# Substitutions at an antibody interface with a ferredoxin subunit

The target was the non-heme iron oxygenase ferredoxin subunit from a Euryarchaeota archaeon.

Target sequence: MGDSGVRRSVRVDAGPESDVPEGTATCATLGQRAVALFKVGGKVYCLDNRCTHLGGPLCEGDLDDHVVQCPLHGSRFDVRTGQVVGPPARTPVRSYPAGVDGGRVWVDLP

Starting antibody Fv, with heavy chain (HC) and light chain (LC) each numbered sequentially: VH: QVQLVQSGAEVKKPGASVKVSCKASGYTSTRDYMHWVRQAPGQGLEWMGRISLYSGRTKYAPRLQDRVTMTRDTSTSTVYMELSSLRSEDTAVYYCARTVFGEDGSTLYWGQGTTVTVSS VL: DVVMTQSPLSLPVTLGQPASISCKSSQSLSNSDGNYFLNWFQQRPGQSPRRLIYELSNRDSGVPDRFSGSGSGTDFTLKISRVEAEDVGVYYCMQVLQVPYTFGQGTRLEIK

Structure prediction before any mutation:
Amino acid sequence: MGDSGVRRSVRVDAGPESDVPEGTATCATLGQRAVALFKVGGKVYCLDNRCTHLGGPLCEGDLDDHVVQCPLHGSRFDVRTGQVVGPPARTPVRSYPAGVDGGRVWVDLP
Amino acid sequence: QVQLVQSGAEVKKPGASVKVSCKASGYTSTRDYMHWVRQAPGQGLEWMGRISLYSGRTKYAPRLQDRVTMTRDTSTSTVYMELSSLRSEDTAVYYCARTVFGEDGSTLYWGQGTTVTVSS
Amino acid sequence: DVVMTQSPLSLPVTLGQPASISCKSSQSLSNSDGNYFLNWFQQRPGQSPRRLIYELSNRDSGVPDRFSGSGSGTDFTLKISRVEAEDVGVYYCMQVLQVPYTFGQGTRLEIK
């Protein structure tokens, strides 16, 4: 049994689920952290709101299935993992565990 | 090279609607965005919204979102902007502007503009 | 909405002399990486707008090197090192950080 008990994450409330419509990207600020929220198939995902190319706002991007396109230069990322799926970005965007409970969105921050 | 050709000038009465088209020719991709920007006589530029040619999803300026609709027809490479419940202050030149994404960034192309005059 | 404020609104310039246009935003236009979401446009008389500068200081293709952009925080500047007759027109700054994207009110550049 390898439970260390030293992991530090903080679950924060990111607002009502109704603020994150299906198939959209939505902007949120959680404390000092700007994030993008995405809802696909009823599940919510969360990335840093910063394209790794030149910092374009992913929460303003177009979402097709699990792929968000940055509105500035067209970099594309998988919202489940933050991995790059299209240029010009070359490095992943940080992702955070997220979900819905009782009609509200939660996000786990480090 | 991308060229954007817009539909011709329109004269409308208050309360009517107008639908302006913007047809693209040349190399285009489904990744592109089409923006609409308007300019009232003697005034500056106002961003109205955009439509993704990738998904057809739109973002509108909040002060117009109840009256503006943007759509695309991928088979004709044409984007439409419809503005309803027209008022005299909607008199303007309406521009489409296409963001074409490439490997290193984007290129922005503009239509020639469509004059819409709203008068009683 | 992010408010963009330009000065001067009218800028008479002698041919061959430098010109400088100021743009101020109501909030910072940078992200945490220090990249700025500020573009500059030119509209010549009777023409559609044309992007000159994107993301603070990058010249668009075909834009002469006499145009340059700079700034930080909320204060931005477009400079023309030597004004030519073809530079007559109205210049707009535009923020592209957040929807709705917003323009400054424009600066009319004229040859005196």
């Amino acid at each position: 049994m390898g439970d260390s008990g030293v992991r530090r994450s903080v679950r924060v409330d990111a607002g009502p689920e109704s603020d994150v419509p299906e198939g959209t990207a939505t902007c949120a600020t959680l404390g000092q952290r700007a994030v993008a929220l995405f809802k696909v198939g009823g599940k919510v995902y969360c990335l840093d709101n910063r394209c790794t190319h030149l910092g374009g706002p992913l929460c303003e991007g177009d979402l097709d299935d699990h792929v968000v396109q940055c509105p500035l230069h067209g970099s594309r990322f998988d919202v489940r993992t933050g991995q790059v799926v299209g240029p010009p970005a070359r490095t992943p965007v940080r992702s955070y565990p997220a979900g819905v409970d009782g009609g509200r969105v939660w996000v786990d921050l480090p | 090279q991308v060229q954007l050709v817009q539909s011709g000038a329109e004269v409308k009465k208050p309360g009517a609607s107008v639908k302006v088209s913007c047809k693209a020719s040349g190399y285009t991709s489904t990744r592109d965005y089409m923006h609409w920007v308007r300019q009232a006589p003697g005034q500056g530029l106002e961003w109205m919204g955009r439509i993704s040619l990738y998904s057809g999803r739109t973002k509108y300026a909040p002060r117009l979102q109840d009256r503006v609709t943007m759509t695309r027809d991928t088979s004709t490479s044409t984007v439409y902007m419809e503005l309803s419940s027209l008022r005299s202050e909607d008199t303007a030149v309406y521009y489409c502007a296409r963001t074409v994404f490439g490997e290193d960034g984007s290129t922005l192309y503009w239509g020639q503009g469509t004059t819409v005059t709203v008068s009683s | 909405d992010v408010v963009m404020t330009q000065s001067p609104l009218s800028l008479p310039v002698t041919l061959g002399q430098p010109a400088s246009i100021s743009c101020k935003s109501s909030q910072s236009l940078s992200n945490s990486d220090g990249n700025y979401f500020l573009n500059w446009f030119q509209q010549r008389p009777g023409q559609s707008p044309r992007r000159l500068i994107y993301e603070l200081s990058n010249r668009d293709s075909g834009v002469p090197d006499r145009f340059s952009g700079s700034g930080s925080g909320t204060d931005f500047t477009l400079k023309i090192s030597r004004v030519e007759a073809e530079d007559v027109g109205v210049y707009y700054c535009m923020q592209v950080l957040q929807v709705p994207y917003t323009f400054g009110q424009g600066t009319r550049l004229e040859i005196k």

All structures and effects on binding were predicted by computation, and none was measured.

## The heavy-chain CDR-H2 and CDR-H3 loops

Design 1 combined HC Tyr54 to Arg with HC Thr99 to Val and was a better predicted binder than the starting antibody. In CDR-H2, Tyr54 had rested against target Asp64 and formed a hydrogen bond with it. Arginine kept the packing and made a salt bridge instead. Elsewhere, HC Tyr33 gained a hydrogen bond to the backbone of target Gln69, while HC Lys59 bonded to the backbone of target Cys59 and settled against Glu60.

HC position 99, in CDR-H3, had no consistent target contact before or after. The new charge pair was therefore the more evident explanation, although neither substitution was tested alone. Both were carried forward in the running best.

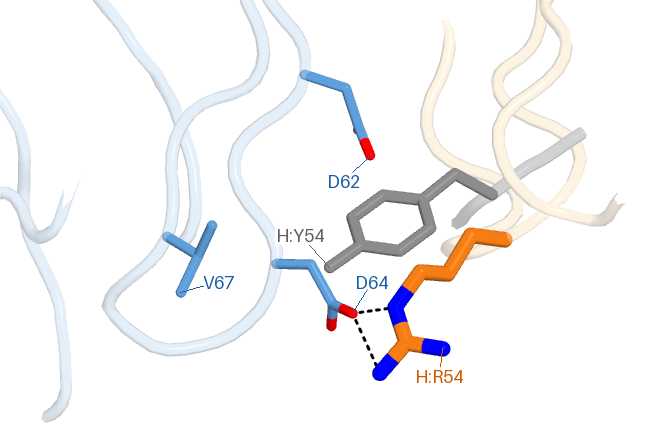
HC Tyr54 to Arg, with the old side chain in gray, the new one in orange, and target Asp62, Asp64 and Val67 in blue. Throughout, dashed lines are the polar contacts of just the one model drawn; some don't hold up in repeat predictions, and the text doesn't count them.

Adding HC Arg57 to Asn and HC Gly105 to Asp made design 2 a far better predicted binder than the running best. In CDR-H2, Arg57 had lain against target Gly23 and bonded to its backbone. Asparagine retained that hydrogen bond and added others to target Asp62 and the Leu63 backbone. Its short amide can both donate and accept hydrogen bonds, which may have suited this strand.

HC position 105, in CDR-H3, only grazed target His73 as either residue. HC Ser55 gained packing with target Asp64, as did LC Glu55 with target Leu72, while HC Phe101 lost contact with target Gln69. The contacts pointed toward HC Asn57 without isolating its effect, and the design became the running best with both substitutions.

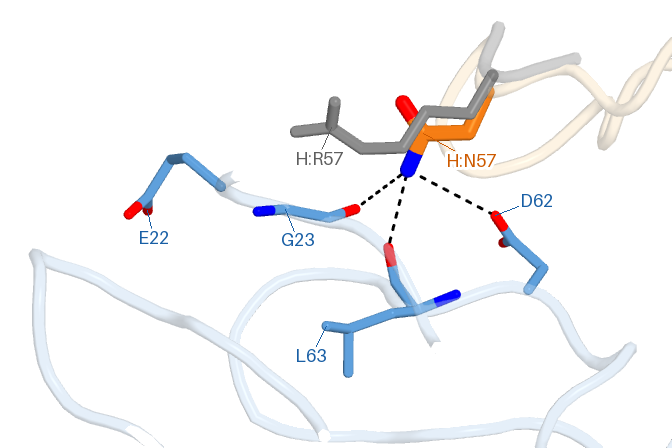
HC Arg57 to Asn, shown with target Glu22, Gly23, Asp62 and Leu63.

## The light chain at target His73 and Arg50

Design 3, carrying LC Glu55 to Arg, was neither a better nor a poorer predicted binder. The CDR-L2 glutamate had leaned on target Leu72 and formed a hydrogen bond with His73, whereas arginine merely brushed these residues and Leu54. New contacts, a hydrogen bond from HC Asp104 to target His53 and packing of LC Asn31 against target Arg50, may have offset the loss. Alternatively, the glutamate may have contributed little. The substitution was not kept.

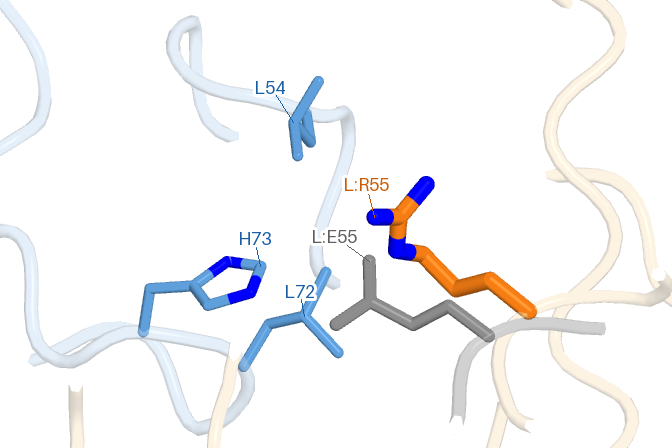
LC Glu55 to Arg, shown with target Leu54, Leu72 and His73.

LC Ser32 to Leu and LC Asp33 to Ile left design 4 about as good a predicted binder as the running best. Both original CDR-L1 residues had engaged target Arg50, serine through a hydrogen bond and aspartate through a salt bridge. Leucine scarcely reached Arg50, and isoleucine lay against target Leu54 instead. Either this hydrophobic contact compensated or the polar contacts were worth little, as is common where water competes for them. Neither substitution was retained.

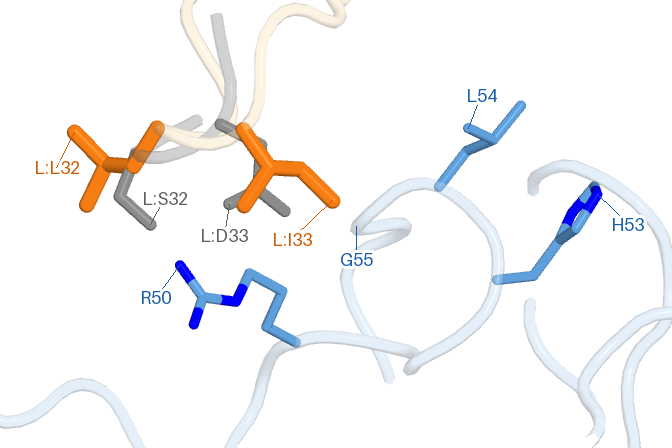
LC Ser32 to Leu and LC Asp33 to Ile, shown with target Arg50, His53, Leu54 and Gly55.

## The heavy-chain aromatic residues and their neighbors

With the single substitution HC Tyr33 to Phe, design 5 was a better predicted binder. The CDR-H1 tyrosine had packed against target Asp62, Gln69 and Pro71 and formed hydrogen bonds to the backbone of Asp62 and Gln69. Phenylalanine, which lacks the hydroxyl, gave up the hydrogen bonds and preserved the packing.

The ring thus appeared to be the useful part. The contacts alone did not explain the gain, but the hydroxyl's bonds may not have repaid the cost of removing it from water. This design became the running best.

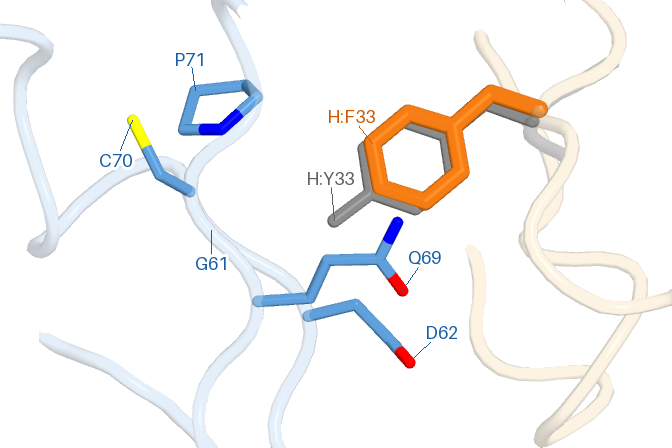
HC Tyr33 to Phe, shown with target Gly61, Asp62, Gln69, Cys70 and Pro71.

Design 6 paired HC Phe101 to His with LC Asp33 to Gln and was a far poorer predicted binder. In CDR-H3, Phe101 had covered target Pro71, His73 and Gly74, but the smaller, more polar histidine met only His73. LC Gln33 stayed against target Arg50, with a hydrogen bond replacing the salt bridge. Among other shifts, HC Arg50 lost its bond to the target Gly61 backbone, and the packing of HC Arg54 moved from target Asp64 to Arg76.

Because design 4 had tolerated losing the same salt bridge, reduced packing at HC position 101 seemed the likelier cause. The pair was discarded.

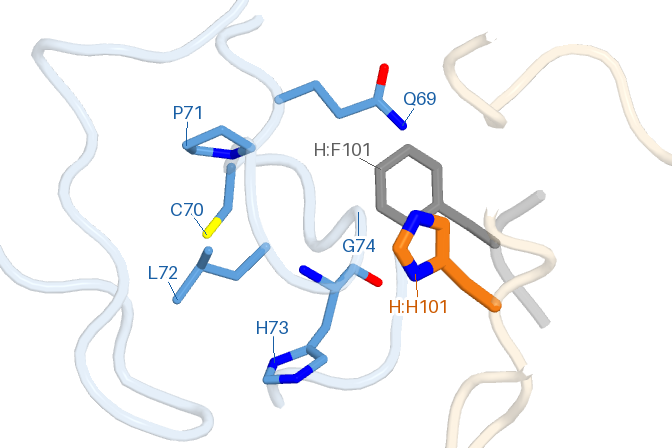
HC Phe101 to His, shown with target Gln69 through Gly74.

HC Glu103 to Asp gave design 7, a predicted binder comparable to the running best. This CDR-H3 residue kept its negative charge and made only glancing contact with target Pro88 at either length, so shortening it probably put little at stake. HC Arg31 no longer sat near the like charge of target Arg76, and HC Arg54 lost its packing with target Asp64. The running best was unchanged.

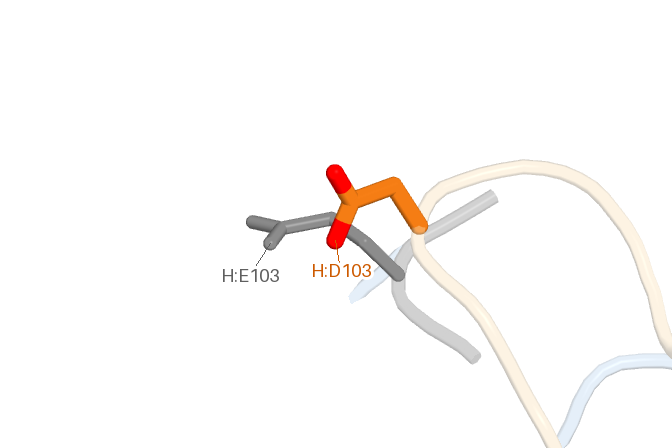
HC Glu103 to Asp, with no target residue near enough to be drawn.

A far poorer predicted binder resulted from HC Arg50 to Gln and HC Phe101 to Trp in design 8. In CDR-H2, HC Arg50 had donated hydrogen bonds to the backbone of target Glu60 and Gly61, while the shorter glutamine hardly reached Glu60. Tryptophan kept contact with target His73 and Gly74 but exchanged Pro71 for Leu72, and HC Phe33 also came away from Pro71.

Aromatic rings often pack favorably against proline, so losing this arrangement could have been costly, as could losing the backbone bonds. The effects could not be separated, and neither substitution was kept.

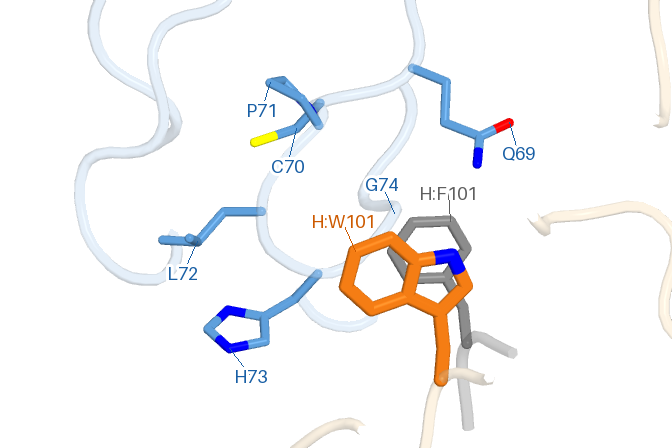
HC Phe101 to Trp, shown with target Gln69 through Gly74.

## The charge pairs at target Arg50, Glu60 and Asp64

Design 9 introduced LC Asp33 to Thr and LC Leu97 to Trp and roughly matched the running best as a predicted binder. Threonine remained against target Arg50 without the salt bridge. In CDR-L3, leucine had only skimmed target Pro57 and Glu60, whereas the larger tryptophan rested on Pro57. HC Arg31 was also no longer close to target Arg76. The LC salt bridge again appeared dispensable or replaceable by packing, and the substitutions were not carried forward.

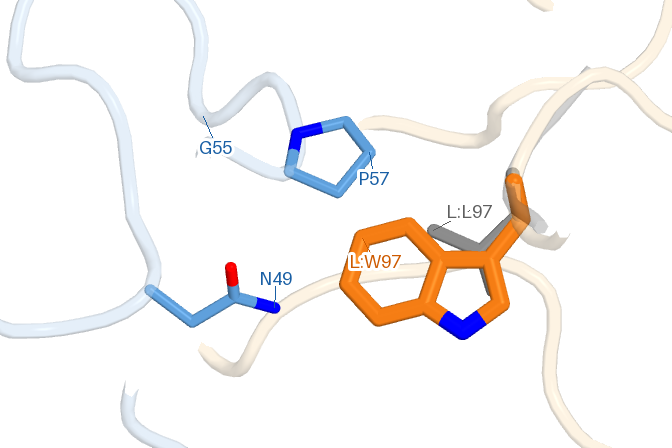
LC Leu97 to Trp, shown with target Asn49, Gly55 and Pro57.

HC Arg54 to Tyr, together with HC Lys59 to Asn, made design 10 a poorer predicted binder. The restored tyrosine still lay against target Asp64 but lacked arginine's salt bridge to it and hydrogen bond to Gln69. HC Lys59 had packed and formed a salt bridge with target Glu60 and bonded to the Cys59 backbone, whereas asparagine made no lasting contact. Hydrogen bonds from HC Arg50 to target Gly61 and from LC Ser32 to target Arg50 also disappeared.

Gains elsewhere, including a salt bridge between HC Glu103 and target Arg90, did not make up the difference. The result suggested that this acidic stretch favored positive charge in CDR-H2, without showing which position mattered more. The running best kept both basic residues.

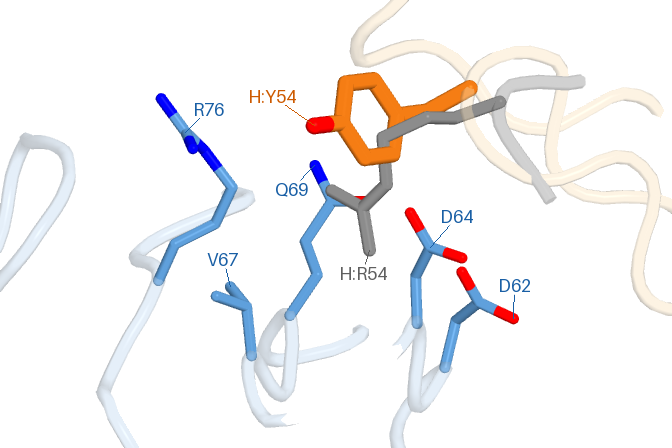
HC Arg54 to Tyr, shown with target Asp62, Asp64, Val67, Gln69 and Arg76.

In design 11, LC Ser32 to Trp and LC Asp33 to Tyr produced a poorer predicted binder. The hydrogen bond and salt bridge to target Arg50 gave way to packing by both rings, and the tyrosine also reached target Gly55. Further packing appeared between LC Asn35 and target Leu54 and between HC Phe101 and target Leu72.

Design 4 had lost the same polar contacts without an evident penalty, so their loss alone was an unlikely explanation. The adjacent aromatic side chains may have been too bulky for this site, and they were not retained.

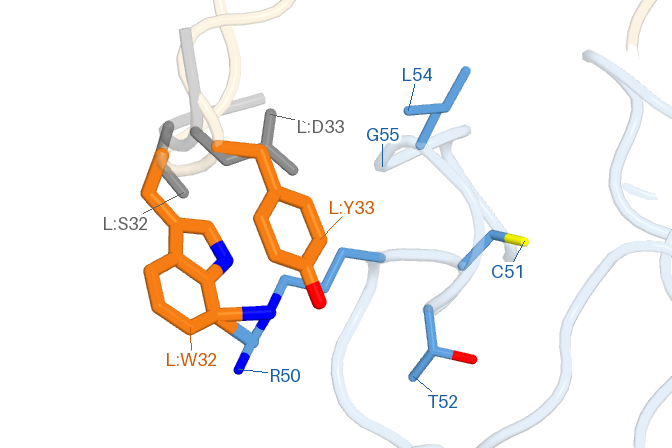
LC Ser32 to Trp and LC Asp33 to Tyr, shown with target Arg50, Cys51, Thr52, Leu54 and Gly55.

## The surface from target Gln69 to Arg76

Design 12, with HC Phe101 to Asn and HC Glu103 to Val, proved a far poorer predicted binder. Asparagine contacted target His73 but left Pro71 and Gly74, and valine lost the glutamate's marginal contact with target Pro88. In CDR-H2, HC Arg54 shifted its packing from target Asp64 to Arg76, and HC Lys59 no longer lay against target Glu60.

The resemblance to design 6 implicated the missing phenyl ring, although removing the charge at HC position 103 could also have contributed. Both substitutions were dropped.

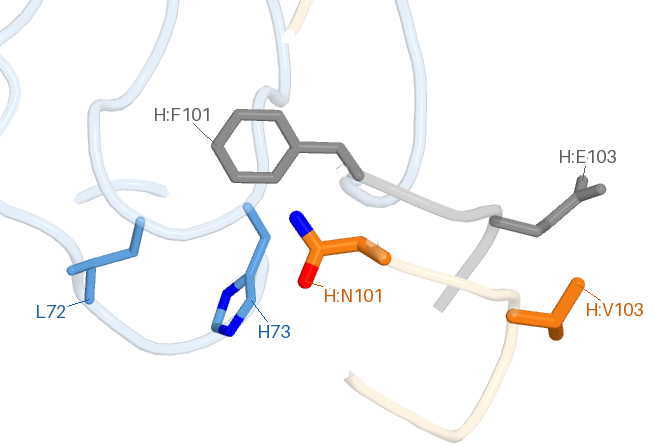
HC Phe101 to Asn and HC Glu103 to Val, with the old binder overlaid on the new pose beside target Leu72 and His73.

After HC Arg31 to Lys, design 13 was essentially unchanged as a predicted binder. This CDR-H1 residue bonded to target Gln69 through its own backbone, and that bond survived the exchange. Lysine lost the hydrogen bond to the target Gly74 backbone but also avoided the close approach to positively charged target Arg76, so the effects may have canceled. HC Phe101 gained contact with target Leu72, and HC Asp104 bonded to target His53. Arginine stayed in the running best.

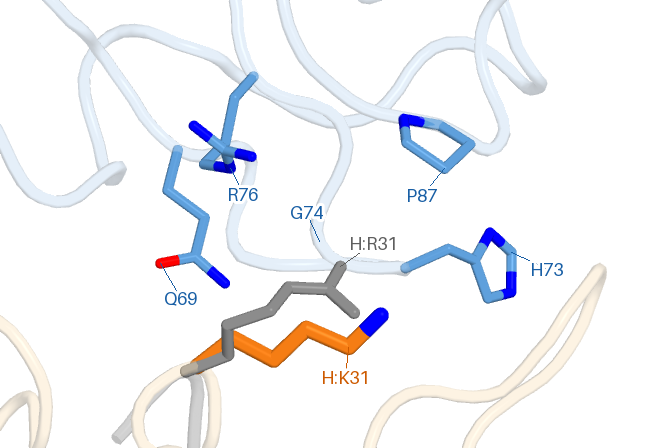
HC Arg31 to Lys, shown with target Gln69, His73, Gly74, Arg76 and Pro87.

LC Phe37 to Trp made design 14 a poorer predicted binder. The CDR-L1 phenylalanine had lain across target Gly55, Gly56 and Leu72. Tryptophan kept Gly55 and Leu72 and reached Leu54 and His73, but lost Gly56. Target Leu72 also lost its packing with LC Glu55 and gained contact with HC Phe101.

Glycines let a flat ring approach the backbone closely, and the larger indole may have disturbed that fit despite its wider reach. The substitution was not kept.

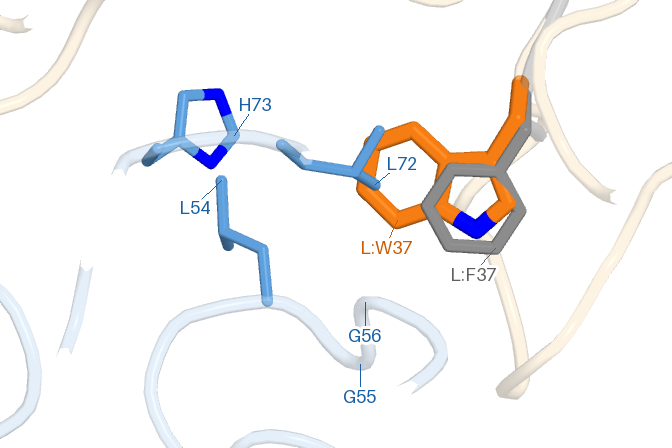
LC Phe37 to Trp, shown with target Leu54, Gly55, Gly56, Leu72 and His73.

## The interface as a whole

Design 5 was the best overall and a far better predicted binder than the starting antibody, with a confidently modeled interface. It carried HC Tyr33 to Phe, Tyr54 to Arg, Arg57 to Asn, Thr99 to Val and Gly105 to Asp, and its LC was unchanged.

Final sequence: VH: QVQLVQSGAEVKKPGASVKVSCKASGYTSTRDFMHWVRQAPGQGLEWMGRISLRSGNTKYAPRLQDRVTMTRDTSTSTVYMELSSLRSEDTAVYYCARVVFGEDDSTLYWGQGTTVTVSS VL: DVVMTQSPLSLPVTLGQPASISCKSSQSLSNSDGNYFLNWFQQRPGQSPRRLIYELSNRDSGVPDRFSGSGSGTDFTLKISRVEAEDVGVYYCMQVLQVPYTFGQGTRLEIK

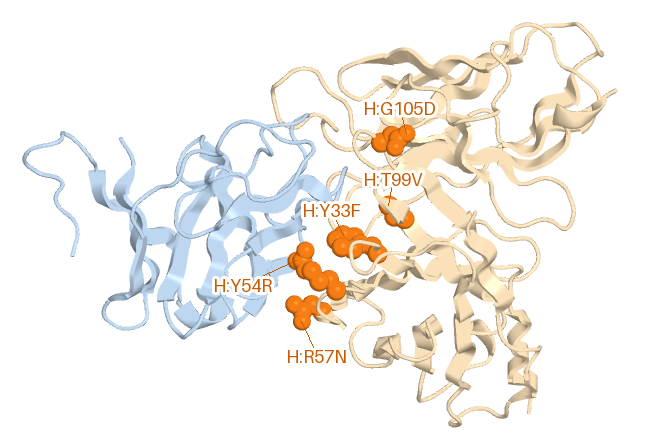
The whole final complex, with the target in pale blue, the binder in pale orange, and side chains that differ from the start as orange spheres.

Along target Glu60 to Asp64, the predictions favored a basic, hydrogen-bonding CDR-H2. HC Arg54 and Lys59 supplied salt bridges, HC Arg50 reached the target backbone, and the short polar side chains of HC Ser52, Ser55 and Asn57 bonded to Asp62. Around target Pro71 to Gly74 and the Gly55 loop, they favored phenylalanine at HC positions 33 and 101 and LC position 37. Single substitutions supported HC Phe33 and LC Phe37, whereas the evidence for HC Phe101 and CDR-H2 came from paired changes.

The predictions were more permissive at HC positions 31 and 103, which accepted substitutions of the same charge, and at LC positions 32, 33, 55 and 97, where some changes in chemistry were tolerated without gain. They argued against removing basic residues from the CDR-H2 contacts with Glu60 and Asp64, placing polar or larger side chains at HC position 101, enlarging LC Phe37, and putting bulky aromatic residues at both LC positions 32 and 33.